Designing a minibinder for a ChrR-like cupin

How can a small helical protein grip a surface where charged side chains, hydrophobic patches and exposed backbone lie side by side? Polar groups give up water when they are covered, and each needs a suitable partner in return. That is the problem posed by the strands and loops of this site on a ChrR-like cupin domain-containing protein from the Terrabacteria group.

Target sequence: MAYRYILDLQQEATIQAKEVVSRLLHREGGVRTRIFAFDAGQELAAHSAAHPAILQVLSGQGRLTLGEAKPGTWVHMPAGLVHAIRAESPLTLLLISLPKE

Starting binder, 80 residues: NNLTKKEIKEIALEIAEEVKPILKARLKRLKAEGSPEAKEEYEKVMDLYDRVEFLIELGPAMTARSVVSNLMRIIKEMNN

Modelled complex:
């Protein structure tokens, strides 16, 4: 059976000056796993997504509409929930998009 | 008449919409070929495709600079 193994998620994305960047890490069964890297001051302004998702902060500091974002912060977002994220420092997070119900 | 940041972002997102089918066609060709080399390249092109989809979906929530820079990097990588 095939599997995907990543020893260090932090190595999968590099902070780019004045950008938000993403990388697709894995896709299977309607689940997509991406890593996002925000330069300090970058944001994804208020928006919603059609799929529910799990967000896990890996490094850095920021602000979600839902609260503080720091290493260890974990969030489940249902489909349609309006949210935003702003990086206060360089910020790296994992986003797992889940199948629609 | 100078282009606003909003107009620059809209143009960049229009270009992303044009890039998307090019990448989709490349994925289809690589899948049909199916060699080990084509499977490896397929994964690289799939990342580019996902990043274009990300720009189209979330670009309105990003700065114009971030959208343009991401698009230019994707185009560079397509042509490696």
């Amino acid at each position: 059976m095939a599997y995907r193994y990543i020893l260090d998620l932090q190595q999968e994305a590099t902070i780019q000056a004045k950008e938000v960047v993403s990388r697709l890490l894995h896709r299977e069964g309607g689940v997509r796993t991406r890593i996002f890297a925000f330069d300090a001051g970058q944001e994804l302004a208020a928006h919603s997504a059609a799929h529910p998702a799990i967000l896990q902060v890996l490094s850095g500091q920021g602000r979600l509409t839902l609260g503080e974002a720091k290493p260890g912060t974990w969030v489940h977002m249902p489909a349609g929930l309006v949210h935003a994220i702003r990086a206060e420092s360089p910020l790296t997070l994992l986003l797992i998009s889940l199948p629609k119900e | 008449n100078n282009l606003t940041k909003k107009e620059i972002k809209e143009i960049a997102l229009e270009i992303a919409e044009e890039v998307k089918p090019i990448l989709k066609a490349r994925l289809k060709r690589l899948k049909a070929e199916g060699s080990p080399e084509a499977k490896e390249e397929y994964e690289k092109v799939m990342d580019l495709y996902d990043r274009v989809e990300f720009l189209i979906e979330l670009g309105p929530a990003m700065t114009a600079r971030s959208v343009v820079s991401n698009l230019m990097r994707i185009i560079k990588e397509m042509n490696n």

The binder meets the target with helix 2, helix 3 and the loop between them. Each mutant is made from the current lead, initially the starting binder, and compared with it. All structures and binding effects here are computed, not measured.

1. Problem: Binder Pro21 and Ile22, in helix 1, have no steady target contact. Asp50, in helix 2, rests against target Leu24 and Arg34 and forms salt bridges with Arg32 and Arg34. Is P21A+I22E+D50V something I'd regret ordering? Solution: Probably; predicted binding gets far worse. Val50 keeps only the contact with target Leu24. The lost salt bridges are a likely cause, though this mutant alone cannot separate the three changes.

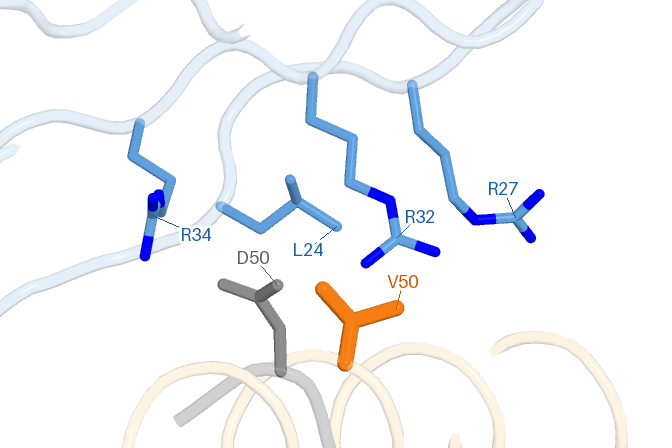
D50V with target Leu24, Arg27, Arg32 and Arg34; close-ups show the old side chain in gray, the new one in orange and target residues in blue. Throughout, dashed lines are the polar contacts of just the one model drawn; the text goes by what most predictions agree on, which may be fewer bonds.

2. Problem: Binder Phe54, in helix 2, lies against target Ser22 and Phe36. Is F54Y expected to increase affinity? Solution: No; a large decrease is expected. Tyr54 leaves target Ser22 and meets Arg34, Phe36 and Leu95, while binder Asp47 loses its salt bridge to target Arg23. The added hydroxyl may be awkward to accommodate in this version of the interface, but the contacts do not explain so large a loss.

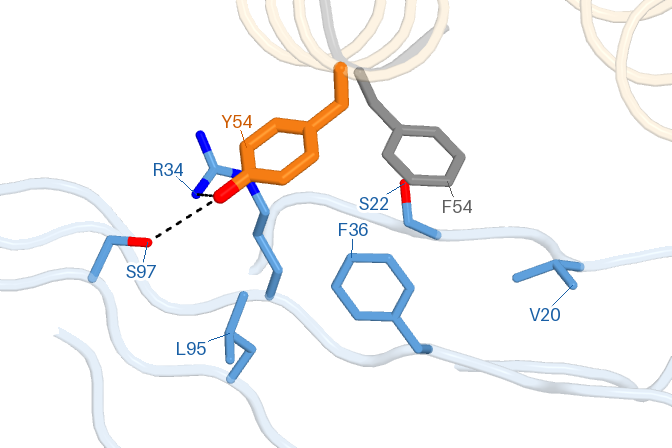
F54Y with target Ser22, Arg34, Phe36 and Leu95.

3. Problem: Binder Asp47, in helix 2, pairs with target Arg23 and hydrogen-bonds to the Leu24 backbone. In helix 3, Arg65 touches target Lys18, and binder Arg73 touches target Gln16 and pairs with Glu19. With D47V+R65E+R73K, does the binder become less sticky? Solution: Yes, far less sticky in the prediction. No reliable bound arrangement emerges. Disturbing charged contacts on both helices may be responsible, but no single change can be blamed.

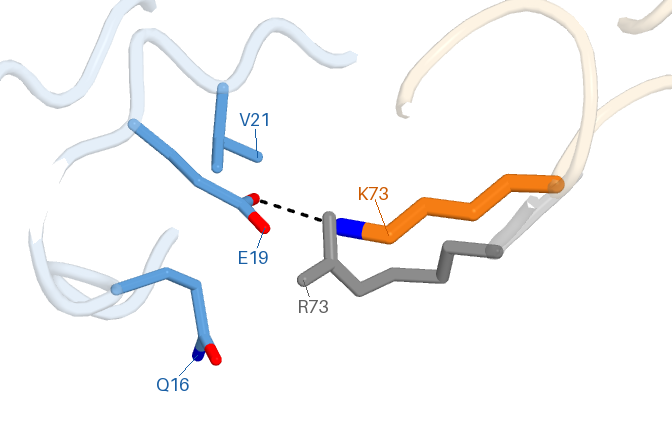
R73K with target Gln16, Glu19 and Val21.

4. Problem: Binder Asp50 bridges target Arg32 and Arg34. Ala61, at the end of binder helix 2, touches target Leu44, Ala45 and His47, with a backbone hydrogen bond to Ala45. Binder Glu77, in helix 3, grazes target Arg23. Would I regret ordering D50Y+A61F+E77W? Solution: Probably; modelled binding gets worse. Tyr50 lies against target Arg23 and Leu24 without the salt bridges, binder Phe61 keeps alanine's contacts, and Trp77 finds no steady partner. Binder Glu57 now pairs with target Arg34, perhaps partly offsetting the missing aspartate.

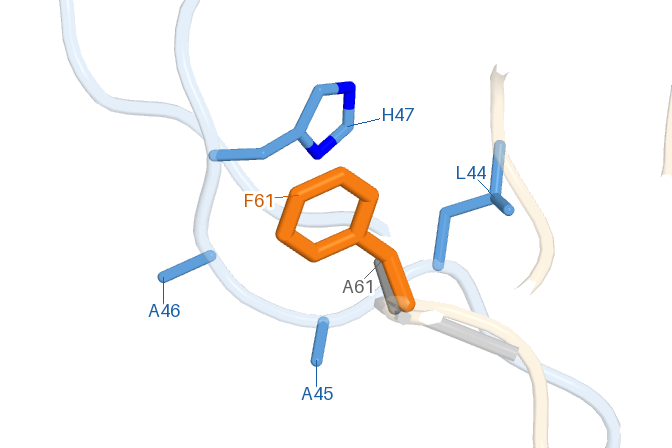
A61F with target Leu44, Ala45, Ala46 and His47.

5. Problem: Binder Met46, in helix 2, leans on target Arg27, and binder Ser69, in helix 3, on target Glu19. Binder Asp50 holds its arginine partners. Is M46F+D50N+S69P expected to increase affinity? Solution: No; a large decrease is expected. The binder cannot be placed with confidence. Asparagine removes a charge and proline tends to disrupt helices, so either could contribute, as could the bulkier phenylalanine.

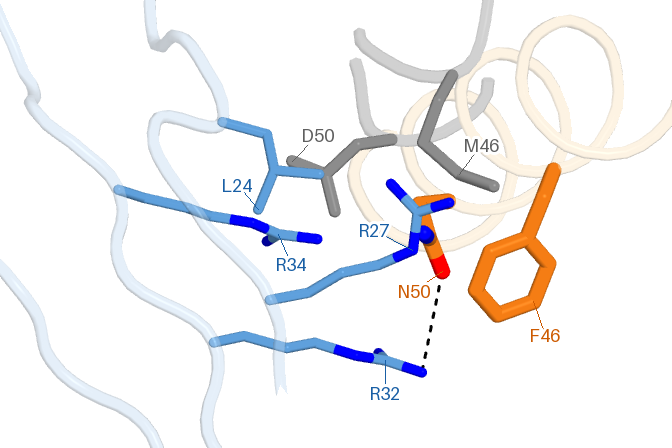
D50N and M46F with target Leu24, Arg27, Arg32 and Arg34.

6. Problem: In binder helix 2, Asp47 and Glu53 pair with target Arg23 and Arg32, respectively. Binder Ser66, in helix 3, hydrogen-bonds to the backbone of target Val20. Does D47R+E53L+S66W make the binder less sticky? Solution: Yes, it is predicted to be far less sticky. The complex is too uncertain to read contacts from. Plausibly, removing two acids and adding a positive charge suits the target's arginines poorly, while tryptophan crowds its backbone.

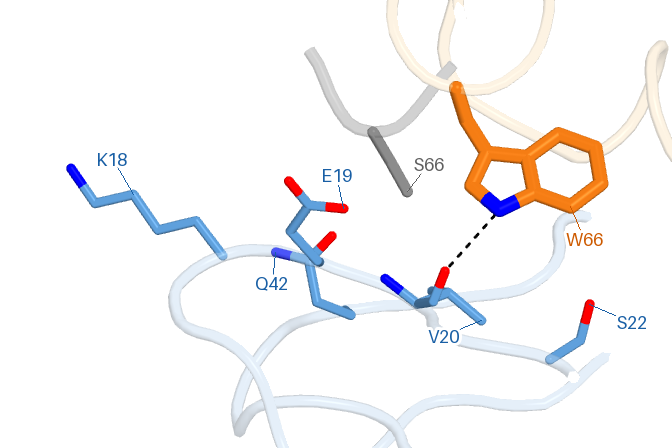
S66W with target Lys18, Glu19, Val20 and Ser22.

7. Problem: Binder Asp50 touches target Leu24 and offers its carboxylate to Arg32 and Arg34. Is D50V alone something I'd regret ordering? Solution: Probably; computed binding gets far worse. Valine still touches target Leu24 but cannot form either salt bridge. This change is enough to produce a loss like that of mutant 1, with helix 1 left intact.

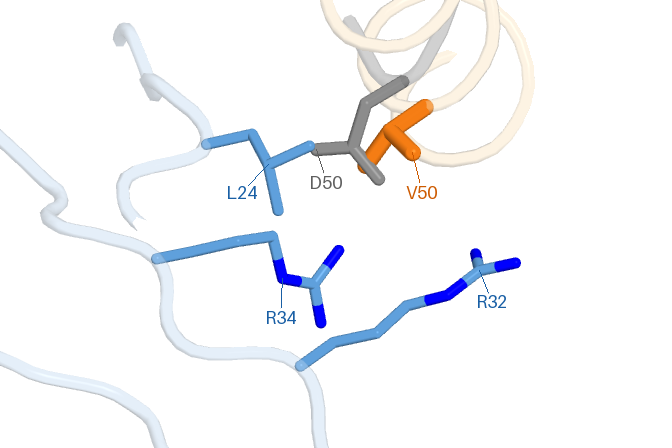
D50V with target Leu24, Arg32 and Arg34.

8. Problem: Asparagine has nearly the shape of binder Asp50 and would present a neutral amide to target Arg32 and Arg34. Is D50N expected to increase affinity? Solution: No; a large decrease is expected. Asn50 retains only target Leu24. Binder Glu57 picks up both arginines, but binder Glu43 and Met46 lose hold of target Arg27. The inference is that position 50 needs the negative charge itself, and that an acid farther along the helix is no substitute.

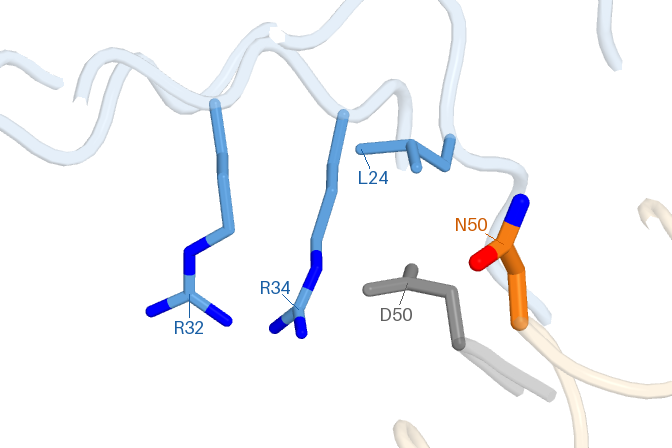
D50N with target Leu24, Arg32 and Arg34.

9. Problem: Binder Met46 touches target Arg27, binder Glu53 pairs with target Arg32, and binder Ala61 sits against target Leu44, Ala45 and His47. With M46R+E53I+A61V, does the binder become less sticky? Solution: Yes, far less sticky, as modelled. Val61 keeps alanine's contacts, Ile53 has no steady partner, and Arg46 puts a positive charge beside target Arg27. The salt bridges from binder Glu43 to target Arg27 and from binder Asp50 to target Arg32 also disappear. Poorer charge matching is the likely reason, though no change is isolated.

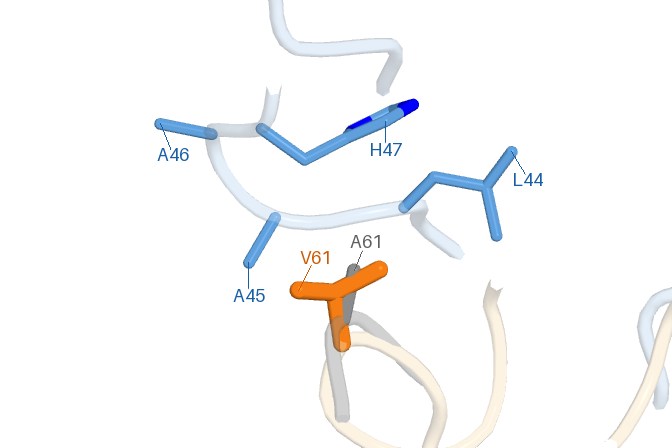
A61V with target Leu44, Ala45, Ala46 and His47.

10. Problem: Binder Arg65 rests against target Lys18, bringing two positive charges close together. Would I regret ordering R65E? Solution: Probably; predicted binding gets far worse. Glu65 forms no salt bridge with the lysine and has no steady target contact at all. Arginine's long side chain may supply packing that outweighs the repulsion. Reversing a charge does not guarantee a new pair.

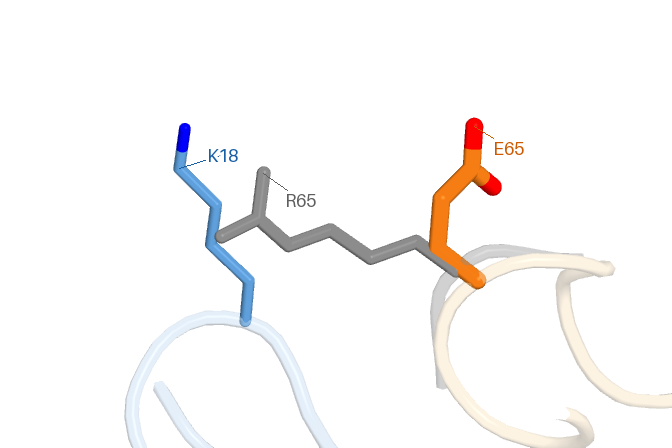
R65E with target Lys18.

11. Problem: Thr63, in the binder's loop, only brushes target Gln42. Is T63Q expected to increase affinity? Solution: No; essentially no change is expected, and the current lead stays. Gln63 hydrogen-bonds to target Gln42, while binder Asp47 loses its salt bridge to target Arg23 and binder Arg51 no longer sits near that arginine. These effects may cancel, or the new bond may be worth little more than the bonds to water it replaces.

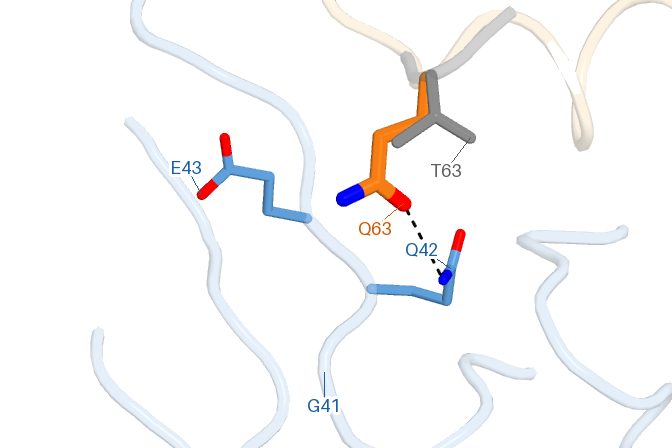
T63Q with target Gly41, Gln42 and Glu43.

12. Problem: Binder Ser69 lies against target Glu19. With S69G, does the binder become less sticky? Solution: No, it is predicted to become stickier, and this mutant becomes the current lead. Gly69 hardly reaches target Glu19, but binder Arg73 gains a hydrogen bond to target Gln16. Glycine usually costs some helix stability, yet here removing the side chain may let helix 3 settle more comfortably on the target.

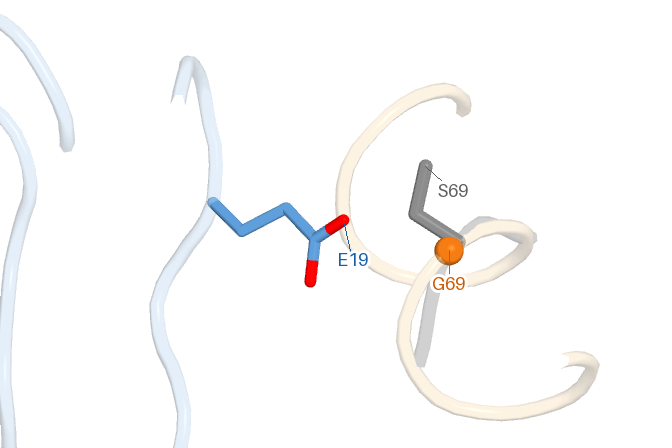
S69G with target Glu19.

13. Problem: The current lead now carries S69G. Its Arg51, in helix 2, sits near the like charge of target Arg23, its Phe54 touches target Ser22 and Phe36, and its Thr63 grazes target Lys18 and Gln42. Is R51E+F54Y+T63S something I'd regret ordering? Solution: No, predicted binding improves, and all three changes join the current lead. Glu51 lies against target Arg23 and Leu24 and hydrogen-bonds to the Leu24 backbone. Binder Tyr54 meets target Arg34 and Phe36, while binder Ser63 stays peripheral. Binder Asp47 switches its salt bridge from target Arg23 to Arg27, which also gains contacts with binder Glu43 and Asp50. Relief of repulsion at position 51 is a plausible explanation, but no mutant isolates it. F54Y alone is predicted to harm the starting binder, so its effect is either outweighed here or depends on context.

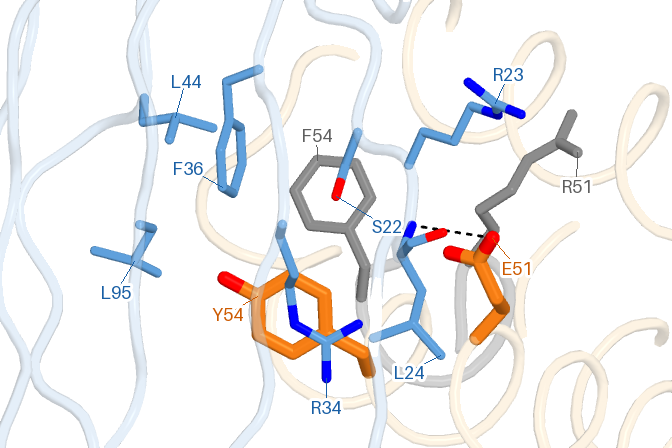
F54Y and R51E with target Arg23, Leu24, Arg34 and Phe36.

14. Problem: In the current lead, Ser66 touches target Val20 and hydrogen-bonds to its backbone. Is S66V expected to increase affinity? Solution: No; a large decrease is expected. Val66 contacts target Glu19 and Val20 but has no hydroxyl for the backbone bond. Binder Glu51 also loses its packing against target Arg23 and its bond to Leu24, suggesting that a misfit here shifts the wider interface.

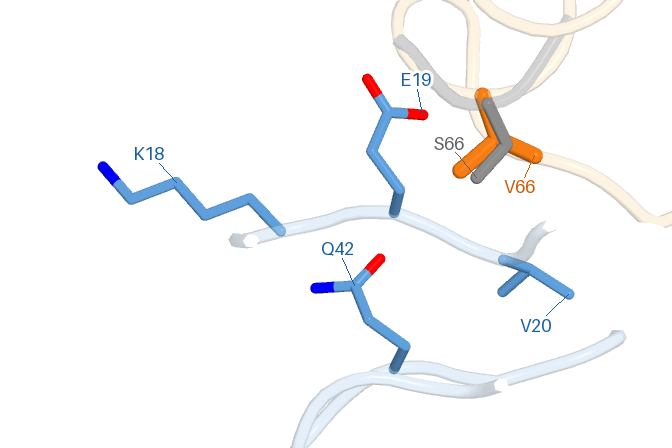
S66V with target Lys18, Glu19, Val20 and Gln42.

15. Problem: Binder Leu58, in helix 2, nestles among target Phe36, Leu44 and His47. Does L58H make the binder less sticky? Solution: Yes, less sticky in the prediction. His58 only skims target His47, Ser48 and Ala49. The more polar ring probably suits this largely hydrophobic patch less well than leucine does.

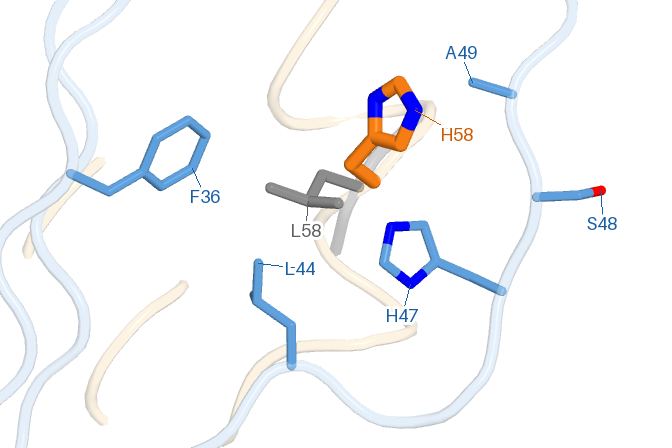
L58H with target Phe36, Leu44, His47, Ser48 and Ala49.

16. Problem: Binder Ser66 bonds to the backbone of target Val20, and tyrosine also carries a hydroxyl. Would I regret ordering S66Y? Solution: Probably; computed binding gets far worse. Tyr66 touches target Val20 and Ser22 and hydrogen-bonds to Ser22 instead. Binder Glu51 and Arg65 lose their bonds to the backbones of target Leu24 and Ala17, respectively. Together with the valine result, this suggests that the position needs a hydroxyl on a short side chain.

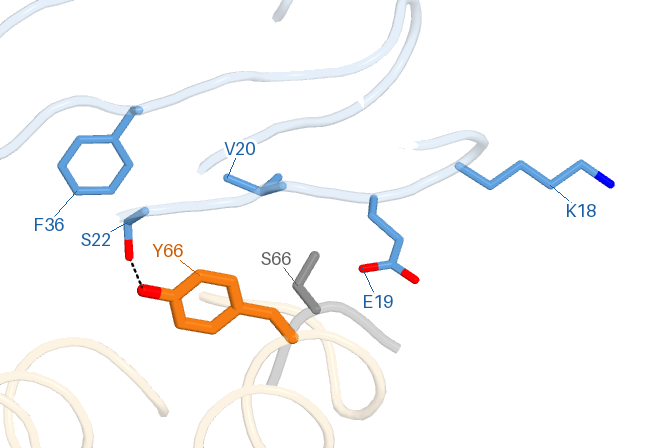
S66Y with target Glu19, Val20, Ser22 and Phe36.

The best design overall is mutant 13, which carries R51E+F54Y+T63S+S69G. It is predicted to bind far better than the starting binder, and its interface is modelled with confidence.

Final sequence: NNLTKKEIKEIALEIAEEVKPILKARLKRLKAEGSPEAKEEYEKVMDLYDEVEYLIELGPAMSARSVVGNLMRIIKEMNN

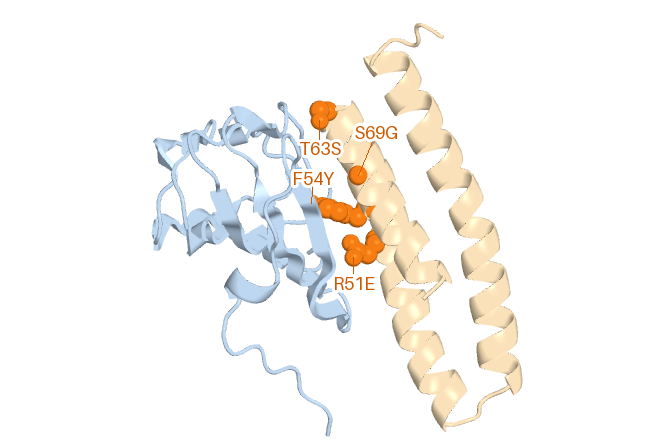
The whole final complex, with the target in pale blue, the binder in pale orange and side chains that differ from the start as orange spheres.

The predictions favor a binder whose helix 2 turns an acidic face toward the target's arginines. The clearest case is binder Asp50, paired with target Arg32 and Arg34. Binder Glu43, Met46 and Asp47 gather around target Arg27, and binder Glu51 meets target Arg23 and the Leu24 backbone. Farther along, an aromatic ring at binder position 54 and leucine at 58 cover target Phe36, while the backbone of binder Ala61 bonds to that of target Ala45.

On helix 3, the predictions favor the long side chain of Arg65, the small hydroxyl-bearing Ser66 and glycine at 69. Binder Asn70 adds bonds to the target backbone, and binder Arg73 pairs with target Glu19. The changes to avoid, by these predictions, are neutralizing Asp50, swapping Arg65 for glutamate, enlarging Ser66, putting histidine at 58 and adding tyrosine at 54 to the starting binder on its own.